# Mutations in a minibinder against a phage head-tail connector protein

The target is a phage head-tail connector protein from Erysipelotrichales.

Target sequence: MNVLSKEKIVESISLRPNISHVDKDLIYDLVQDAINDLRDMLHYEENEDLPKTFESTVKNYVLAAINRIGAEGVSSQSFSGISFNFRDTLSDTDMRKIKAKRRFP

Starting binder sequence: QSLKERLLNVLERTVDKYEKLVPEEKREEIRRLLEEIKKAKVSIPQNVQDSYKLINLMKNEVGKEEGEKLRREFLRSIFRAFNEHAKENQ

Folding the sequences together gives this model.
């Protein structure tokens, strides 16, 4: 099946050397939160698998969030443009993918 | 306002908002832990993770739906505080 895997996303994030100091519960929760927001935007049911095409979207959002927490003393432009919730950080490309895969209510 | 102060205000506001959903016998422990976190001389990443541990302790005491609301609200507020601090230092 060509479906999004939460476990693969968490594993991919956890394998990064810069991430080993971050609590795994926090990583897991951030991934799950992004997946839940994506499911809502797609109008998918709670137990439905989501399209695999969104794995990188979820992963990149969570990596950006983790890096923000870990960037003590950095107040650079690297934080600009990153929103405090998943829905507000999506690129035009990601929004087009969501609209293409979205189910009618 | 320093970044640490912003983050501690987020934690304190979240605790204040949800404390009465916590069983009364657990509230003193929550407040003690909050004060320990406020006094700690630790890095920002460690402060965020310590705060998240307290939030999860509260989540486990307030019921599944309210606990998830509390947890999600805390994280959103934390990232907002990071963004606001970054804007002030551009």
């Amino acid at each position: 099946m060509n479906v999004l895997s939460k476990e693969k996303i968490v594993e991919s994030i956890s394998l990064r050397p810069n991430i080993s100091h971050v609590d795994k519960d926090l990583i897991y929760d951030l991934v799950q939160d992004a997946i839940n927001d994506l499911r809502d935007m797609l109008h998918y049911e709670e137990n439905e698998d989501l399209p695999k095409t969104f794995e990188s979207t979820v992963k990149n959002y969570v990596l950006a969030a983790i890096n923000r927490i870990g960037a003590e003393g950095v107040s650079s432009q690297s934080f600009s443009g990153i929103s405090f919730n998943f829905r507000d950080t999506l690129s035009d490309t990601d929004m087009r993918k969501i609209k293409a895969k979205r189910r009618f209510p | 306002q320093s970044l640490k102060e912003r983050l501690l205000n987020v934690l304190e506001r979240t605790v204040d908002k949800y404390e009465k959903l916590v069983p009364e016998e657990k509230r003193e422990e929550i407040r003690r832990l909050l004060e320990e976190i406020k006094k700690a001389k630790v890095s920002i990443p460690q402060n965020v993770q310590d705060s998240y541990k307290l939030i999860n302790l509260m989540k486990n005491e307030v019921g599944k739906e309210e606990g998830e609301k509390l947890r999600r609200e805390f994280l959103r507020s934390i990232f907002r505080a990071f963004n606001e601090h970054a804007k002030e230092n551009q």

All structures here are models, and the effects on binding are computed estimates that no experiment has tested.

## Y52→M

The first candidate, Y52→M in the binder's third helix, ranks far lower than the starting design, which remains the baseline. The tyrosine lies against target L26 and D29 and hydrogen-bonds to D29. With methionine, the binder cannot be placed reliably on the target. Trading a ring with a hydrogen-bond donor for a flexible, nonpolar chain probably removes an anchor.

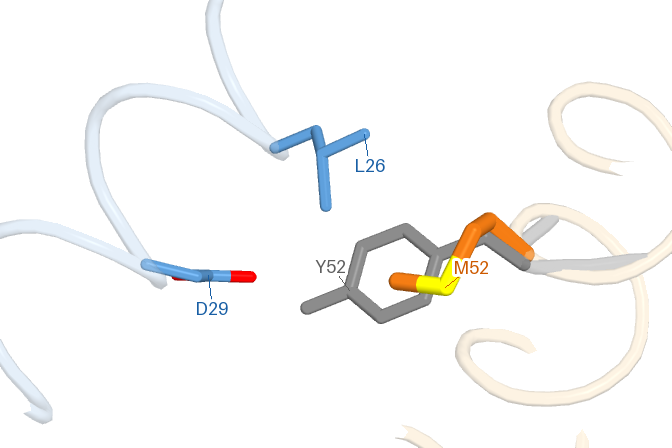
Y52→M laid onto the baseline pose beside target L26 and D29, with the old side chain gray, the new one orange and target residues blue. Throughout, dashed lines are the polar contacts of just the one model drawn; a bond that most other predictions lack is treated as absent in the text.

## R80→Y

R80→Y, in the binder's fourth helix, leaves predicted affinity about level and is not kept. The arginine only grazes target F84, and the tyrosine finds no consistent partner. Elsewhere, binder Q49 gains contact with target V22 while binder A86 loses target F79. Position 80 seems peripheral.

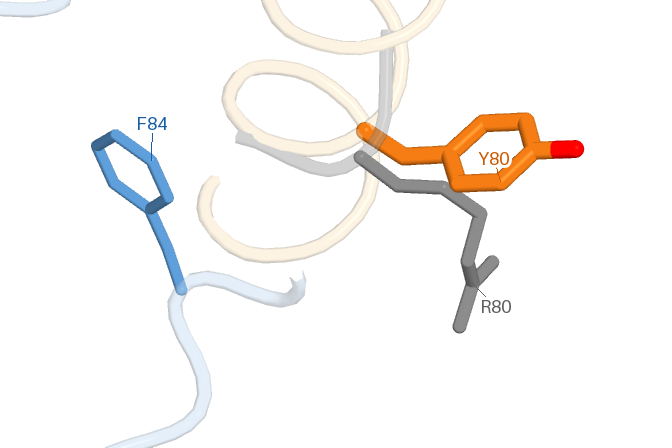
R80→Y, shown with target F84.

## R71→Q

The fourth-helix mutation R71→Q is predicted to bind far worse and is dropped. Binder R71 rests against target D29 and forms a salt bridge with D33. Glutamine is shorter and neutral, and the candidate has no dependable docked arrangement. Arginine's long reach and charged tip appear important opposite these aspartates.

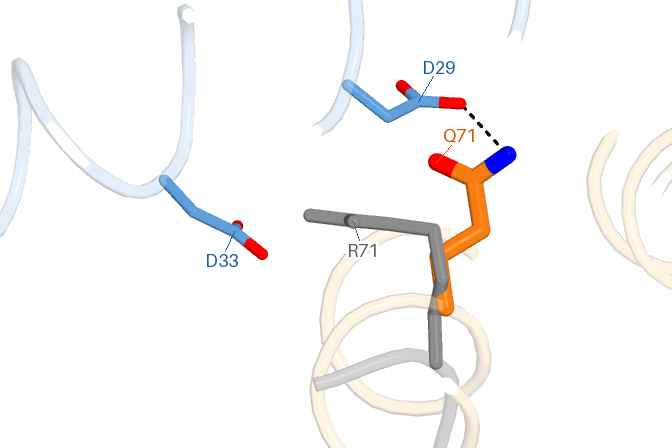
R71→Q, shown with target D29 and D33.

## N56→R

N56→R, in the binder's third helix, is predicted to strengthen binding and becomes the baseline. The asparagine merely brushes target D29, whereas arginine lies along target D25 and forms salt bridges with both D25 and D29. These aspartates sit a helical turn apart, and a long cationic side chain can span them, which likely explains the gain.

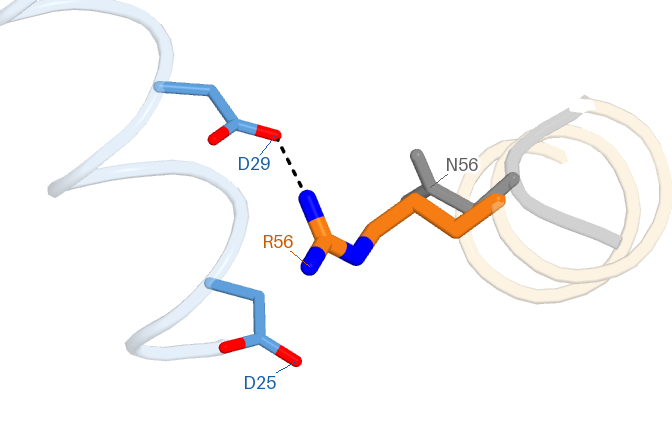
N56→R, shown with target D25 and D29.

## Y52→D

With Y52→D, predicted affinity is far lower, so the baseline keeps its tyrosine. The ring that meets target L26 and hydrogen-bonds to D29 is gone, and the modeled placement becomes uncertain. Aspartate offers little surface to a leucine, and its negative charge is probably unwelcome on so acidic a stretch of the target.

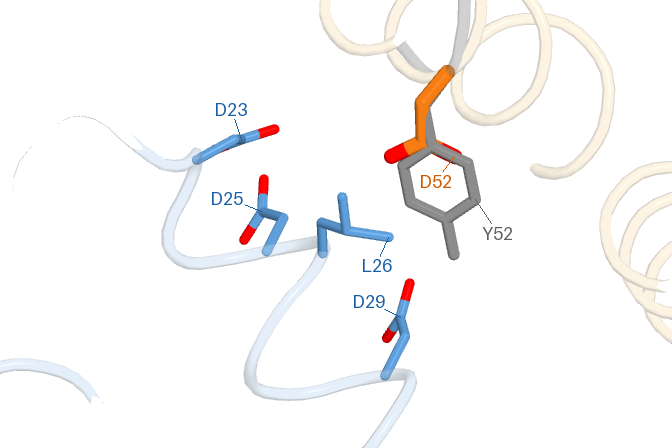
Y52→D laid onto the baseline pose, with target D23, D25, L26 and D29.

## F82→Y

F82→Y, in the binder's fourth helix, ranks about even with the baseline and is not adopted. Both rings sit against target R68 and I69. The added hydroxyl comes with a hydrogen bond to the I69 backbone, and binder R80 picks up contact with target F84. Those additions bring no evident advantage, suggesting that the shared ring does the useful work.

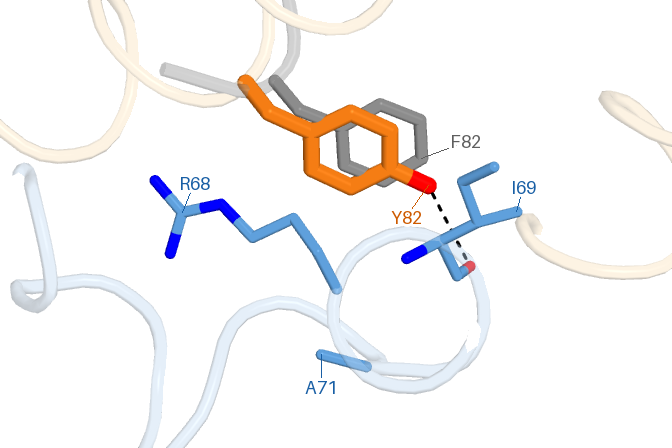
F82→Y, shown with target R68, I69 and A71.

## R56→H

The R56→H candidate underperforms in silico, and arginine stays. Histidine still touches target D25 but loses the salt bridges to D25 and D29, as one would expect of a shorter, mostly neutral side chain. Binder R71 gains a salt bridge to D29, apparently without making up the difference.

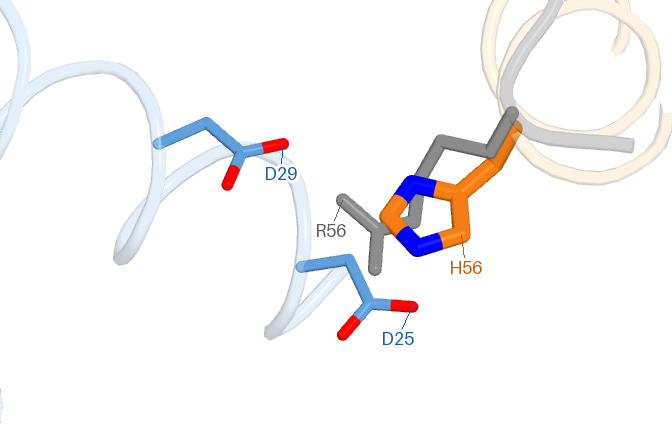
R56→H, shown with target D25 and D29.

## K87→R

K87→R, near the end of the binder's fourth helix, makes no appreciable difference to predicted binding and is set aside. Neither side chain holds a lasting contact with the target, so exchanging one positive group for another probably has little to act on.

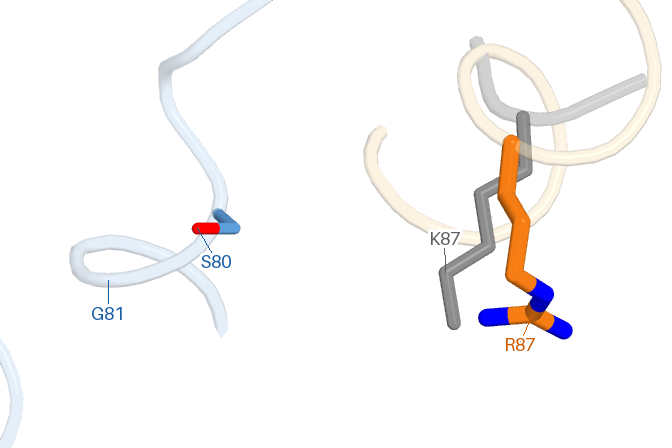
K87→R, shown with target S80 and G81.

## R80→A

The candidate carrying R80→A ranks alongside the baseline, which stands. In this background, neither arginine nor alanine at binder position 80 engages the target consistently. Since a large aromatic and a methyl group both substitute with little effect, the position looks tolerant of size and charge.

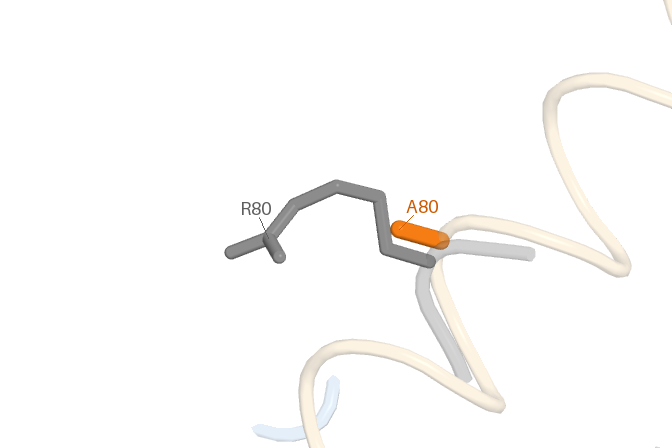
R80→A, with no target residue near enough to be drawn.

## R71→K

R71→K is predicted to weaken binding greatly and is discarded. Lysine keeps both the contact with target D29 and the salt bridge to D33. Elsewhere, binder L3 and I44 gain target E72, and binder P45 gains target I69. Binder R72 loses its packing against target D33, and binder N83 its hydrogen bond to the backbone of target I82.

These contacts do not readily explain so large a drop. Positive charge alone seems insufficient, and arginine's broad, flat guanidinium group may hold a geometry that lysine cannot.

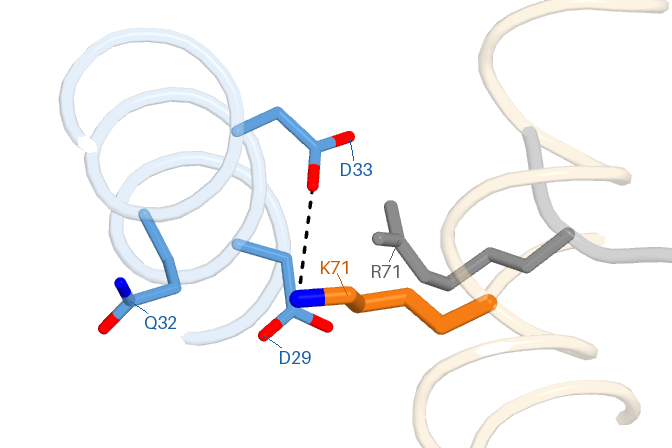
R71→K, shown with target D29, Q32 and D33.

## R72→N

R72→N, next along the binder's fourth helix, ranks far lower and is not carried forward. The arginine lies against target D33 and forms salt bridges with D33 and D37, while asparagine hardly reaches D33. The likely cost is the loss of both length and charge opposite this acidic part of the target helix.

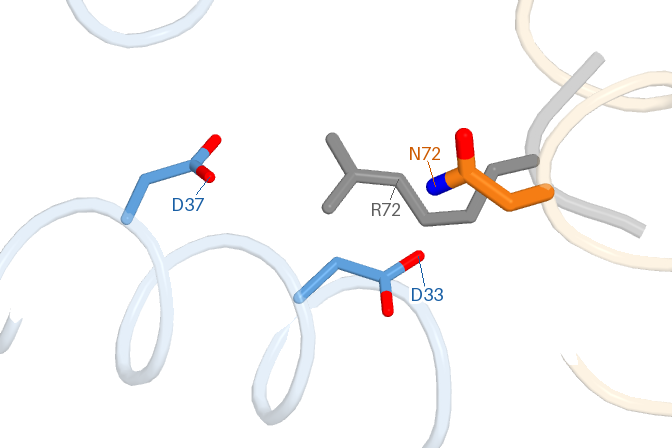
R72→N, shown with target D33 and D37.

## R56→A

Predicted affinity is lower with R56→A, leaving the baseline unchanged. Alanine makes no sustained contact with the target, giving up the packing against D25 and the salt bridges to D25 and D29. Asparagine, histidine and alanine all trail arginine at this binder position, which supports the idea that those salt bridges supply its advantage.

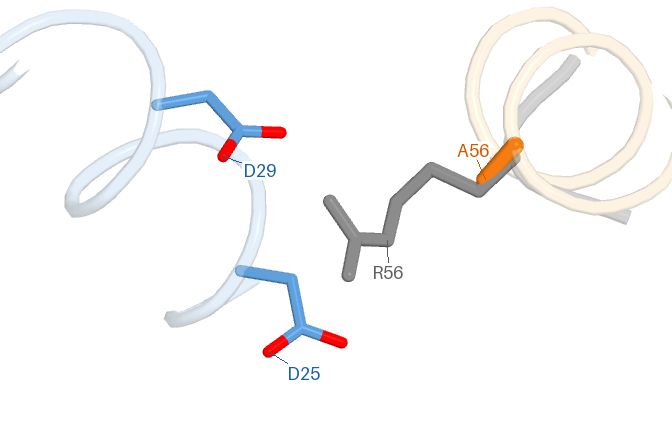
R56→A, shown with target D25 and D29.

## R71→E

R71→E is predicted to bind much worse, so binder R71 is retained. Glutamate puts a negative charge where arginine meets target D29 and D33, and the model yields no trustworthy binding mode. Repulsion plausibly contributes, though the glutamine and lysine results suggest that losing arginine is costly in itself.

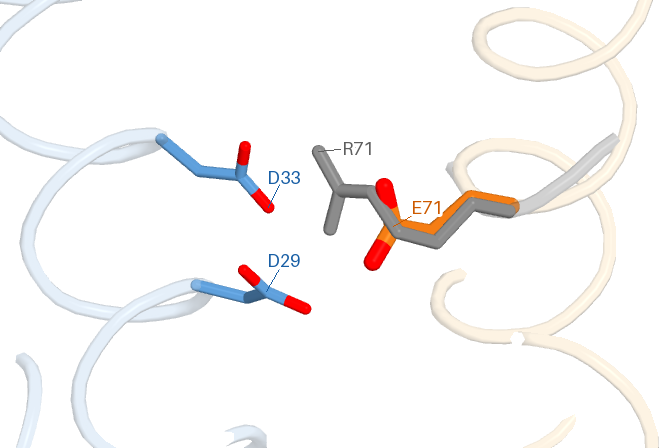
R71→E laid onto the baseline pose, with target D29 and D33.

## Y52→F

Y52→F underperforms by a wide margin in silico and is not kept. Phenylalanine preserves the contact with target L26, but the packing and hydrogen bond with D29 disappear, and the binder settles into a different position. Binder L3 and I44 now meet target E72, and binder P45 meets target I69. Because only a hydroxyl has been removed, the hydrogen bond to D29 looks central to this site.

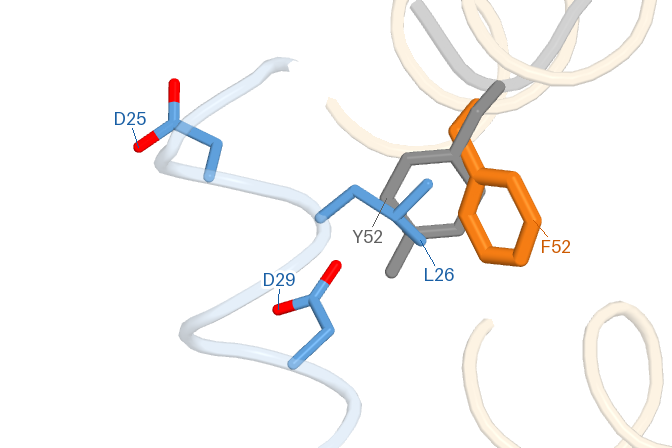
Y52→F, shown with target D25, L26 and D29.

## F82→P

F82→P ranks lower than the baseline, which keeps its phenylalanine. The aromatic ring rests on target R68 and I69, whereas proline contacts target S80 and G81 in a repositioned complex. Neighboring binder N83 loses its hydrogen bonds to target R68 and the I82 backbone. Proline both removes the aromatic surface and tends to distort a helix, and either could account for the decline.

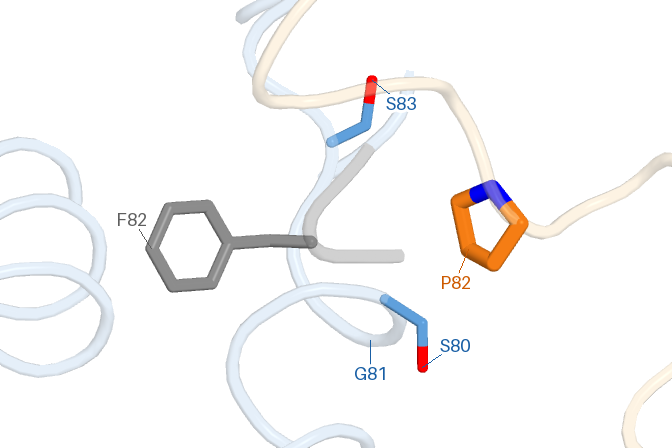
F82→P with the previous binder laid onto the new pose, shown with target S80, G81 and S83.

## Y52→H

Y52→H is predicted to bind far better and becomes the baseline. Histidine keeps the contact with target L26 and the hydrogen bond to D29, and its ring now lies against D25 instead of D29. Binder L3 gains target E72, and binder I44 gains E72 and G73. Binder R72 loses its packing against target D33, while binder N83 loses its hydrogen bonds to target R68 and the I82 backbone.

Histidine and tyrosine each combine a ring with a hydrogen-bond donor, which methionine, aspartate and phenylalanine do not. The smaller ring may make that bond with a better fit. The new E72 contacts are unlikely to explain the gain alone, since they also appear with R71→K and Y52→F.

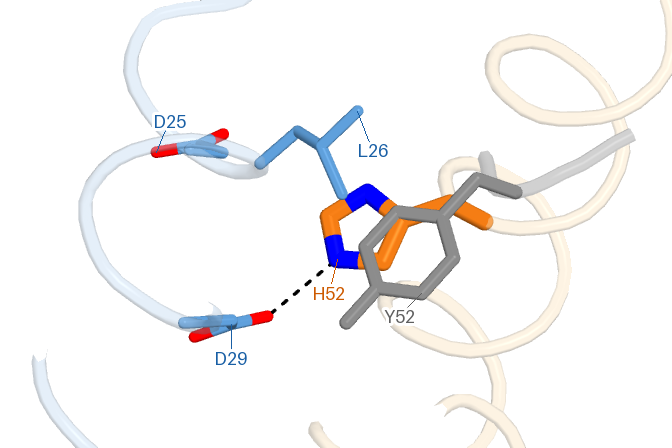
Y52→H, shown with target D25, L26 and D29.

## The final design

The best design overall carries N56→R and Y52→H. It ranks far higher than the starting binder, and its interface is modeled with confidence.

Final binder sequence: QSLKERLLNVLERTVDKYEKLVPEEKREEIRRLLEEIKKAKVSIPQNVQDSHKLIRLMKNEVGKEEGEKLRREFLRSIFRAFNEHAKENQ

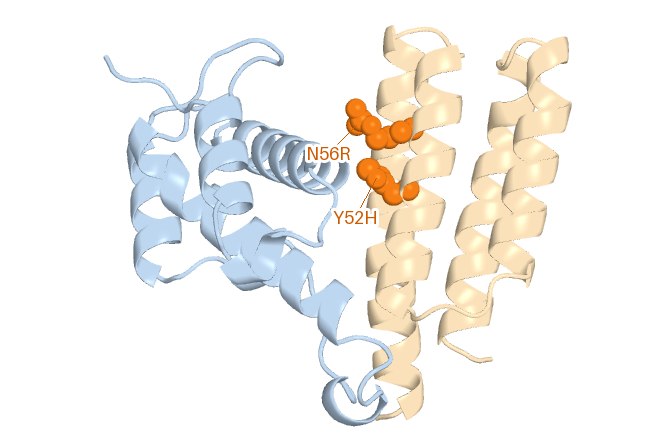
The whole final complex, with the target pale blue, the binder pale orange and the side chains that differ from the start as orange spheres.

## What this target wants from a binder

The predictions favor a binder that answers the target's acidic helix with well-placed arginines. In the final model, binder R56 pairs with target D25 and D29, R71 with D29 and D33, and R72 with D37 and D40. Every replacement tried for these arginines ranks lower, including lysine at 71. Binder K53 and R76 add salt bridges to target D23 and D37, though neither was varied.

At binder position 52, the predictions favor a ring that can lie against target L26 and donate a hydrogen bond to D29, with histidine well ahead of tyrosine. Position 82 appears to suit an aromatic, phenylalanine or tyrosine, against target R68 and I69. Binder F79 also covers a hydrophobic patch of target L30, A65, I69 and F84, but its contribution is untested.

The models argue against acidic residues at binder positions 52 and 71, losing the donor at 52, short neutral side chains at 56, 71 and 72, and proline at 82. The substitutions tried at 80 and 87, which have little contact with the target, leave predicted binding essentially unchanged.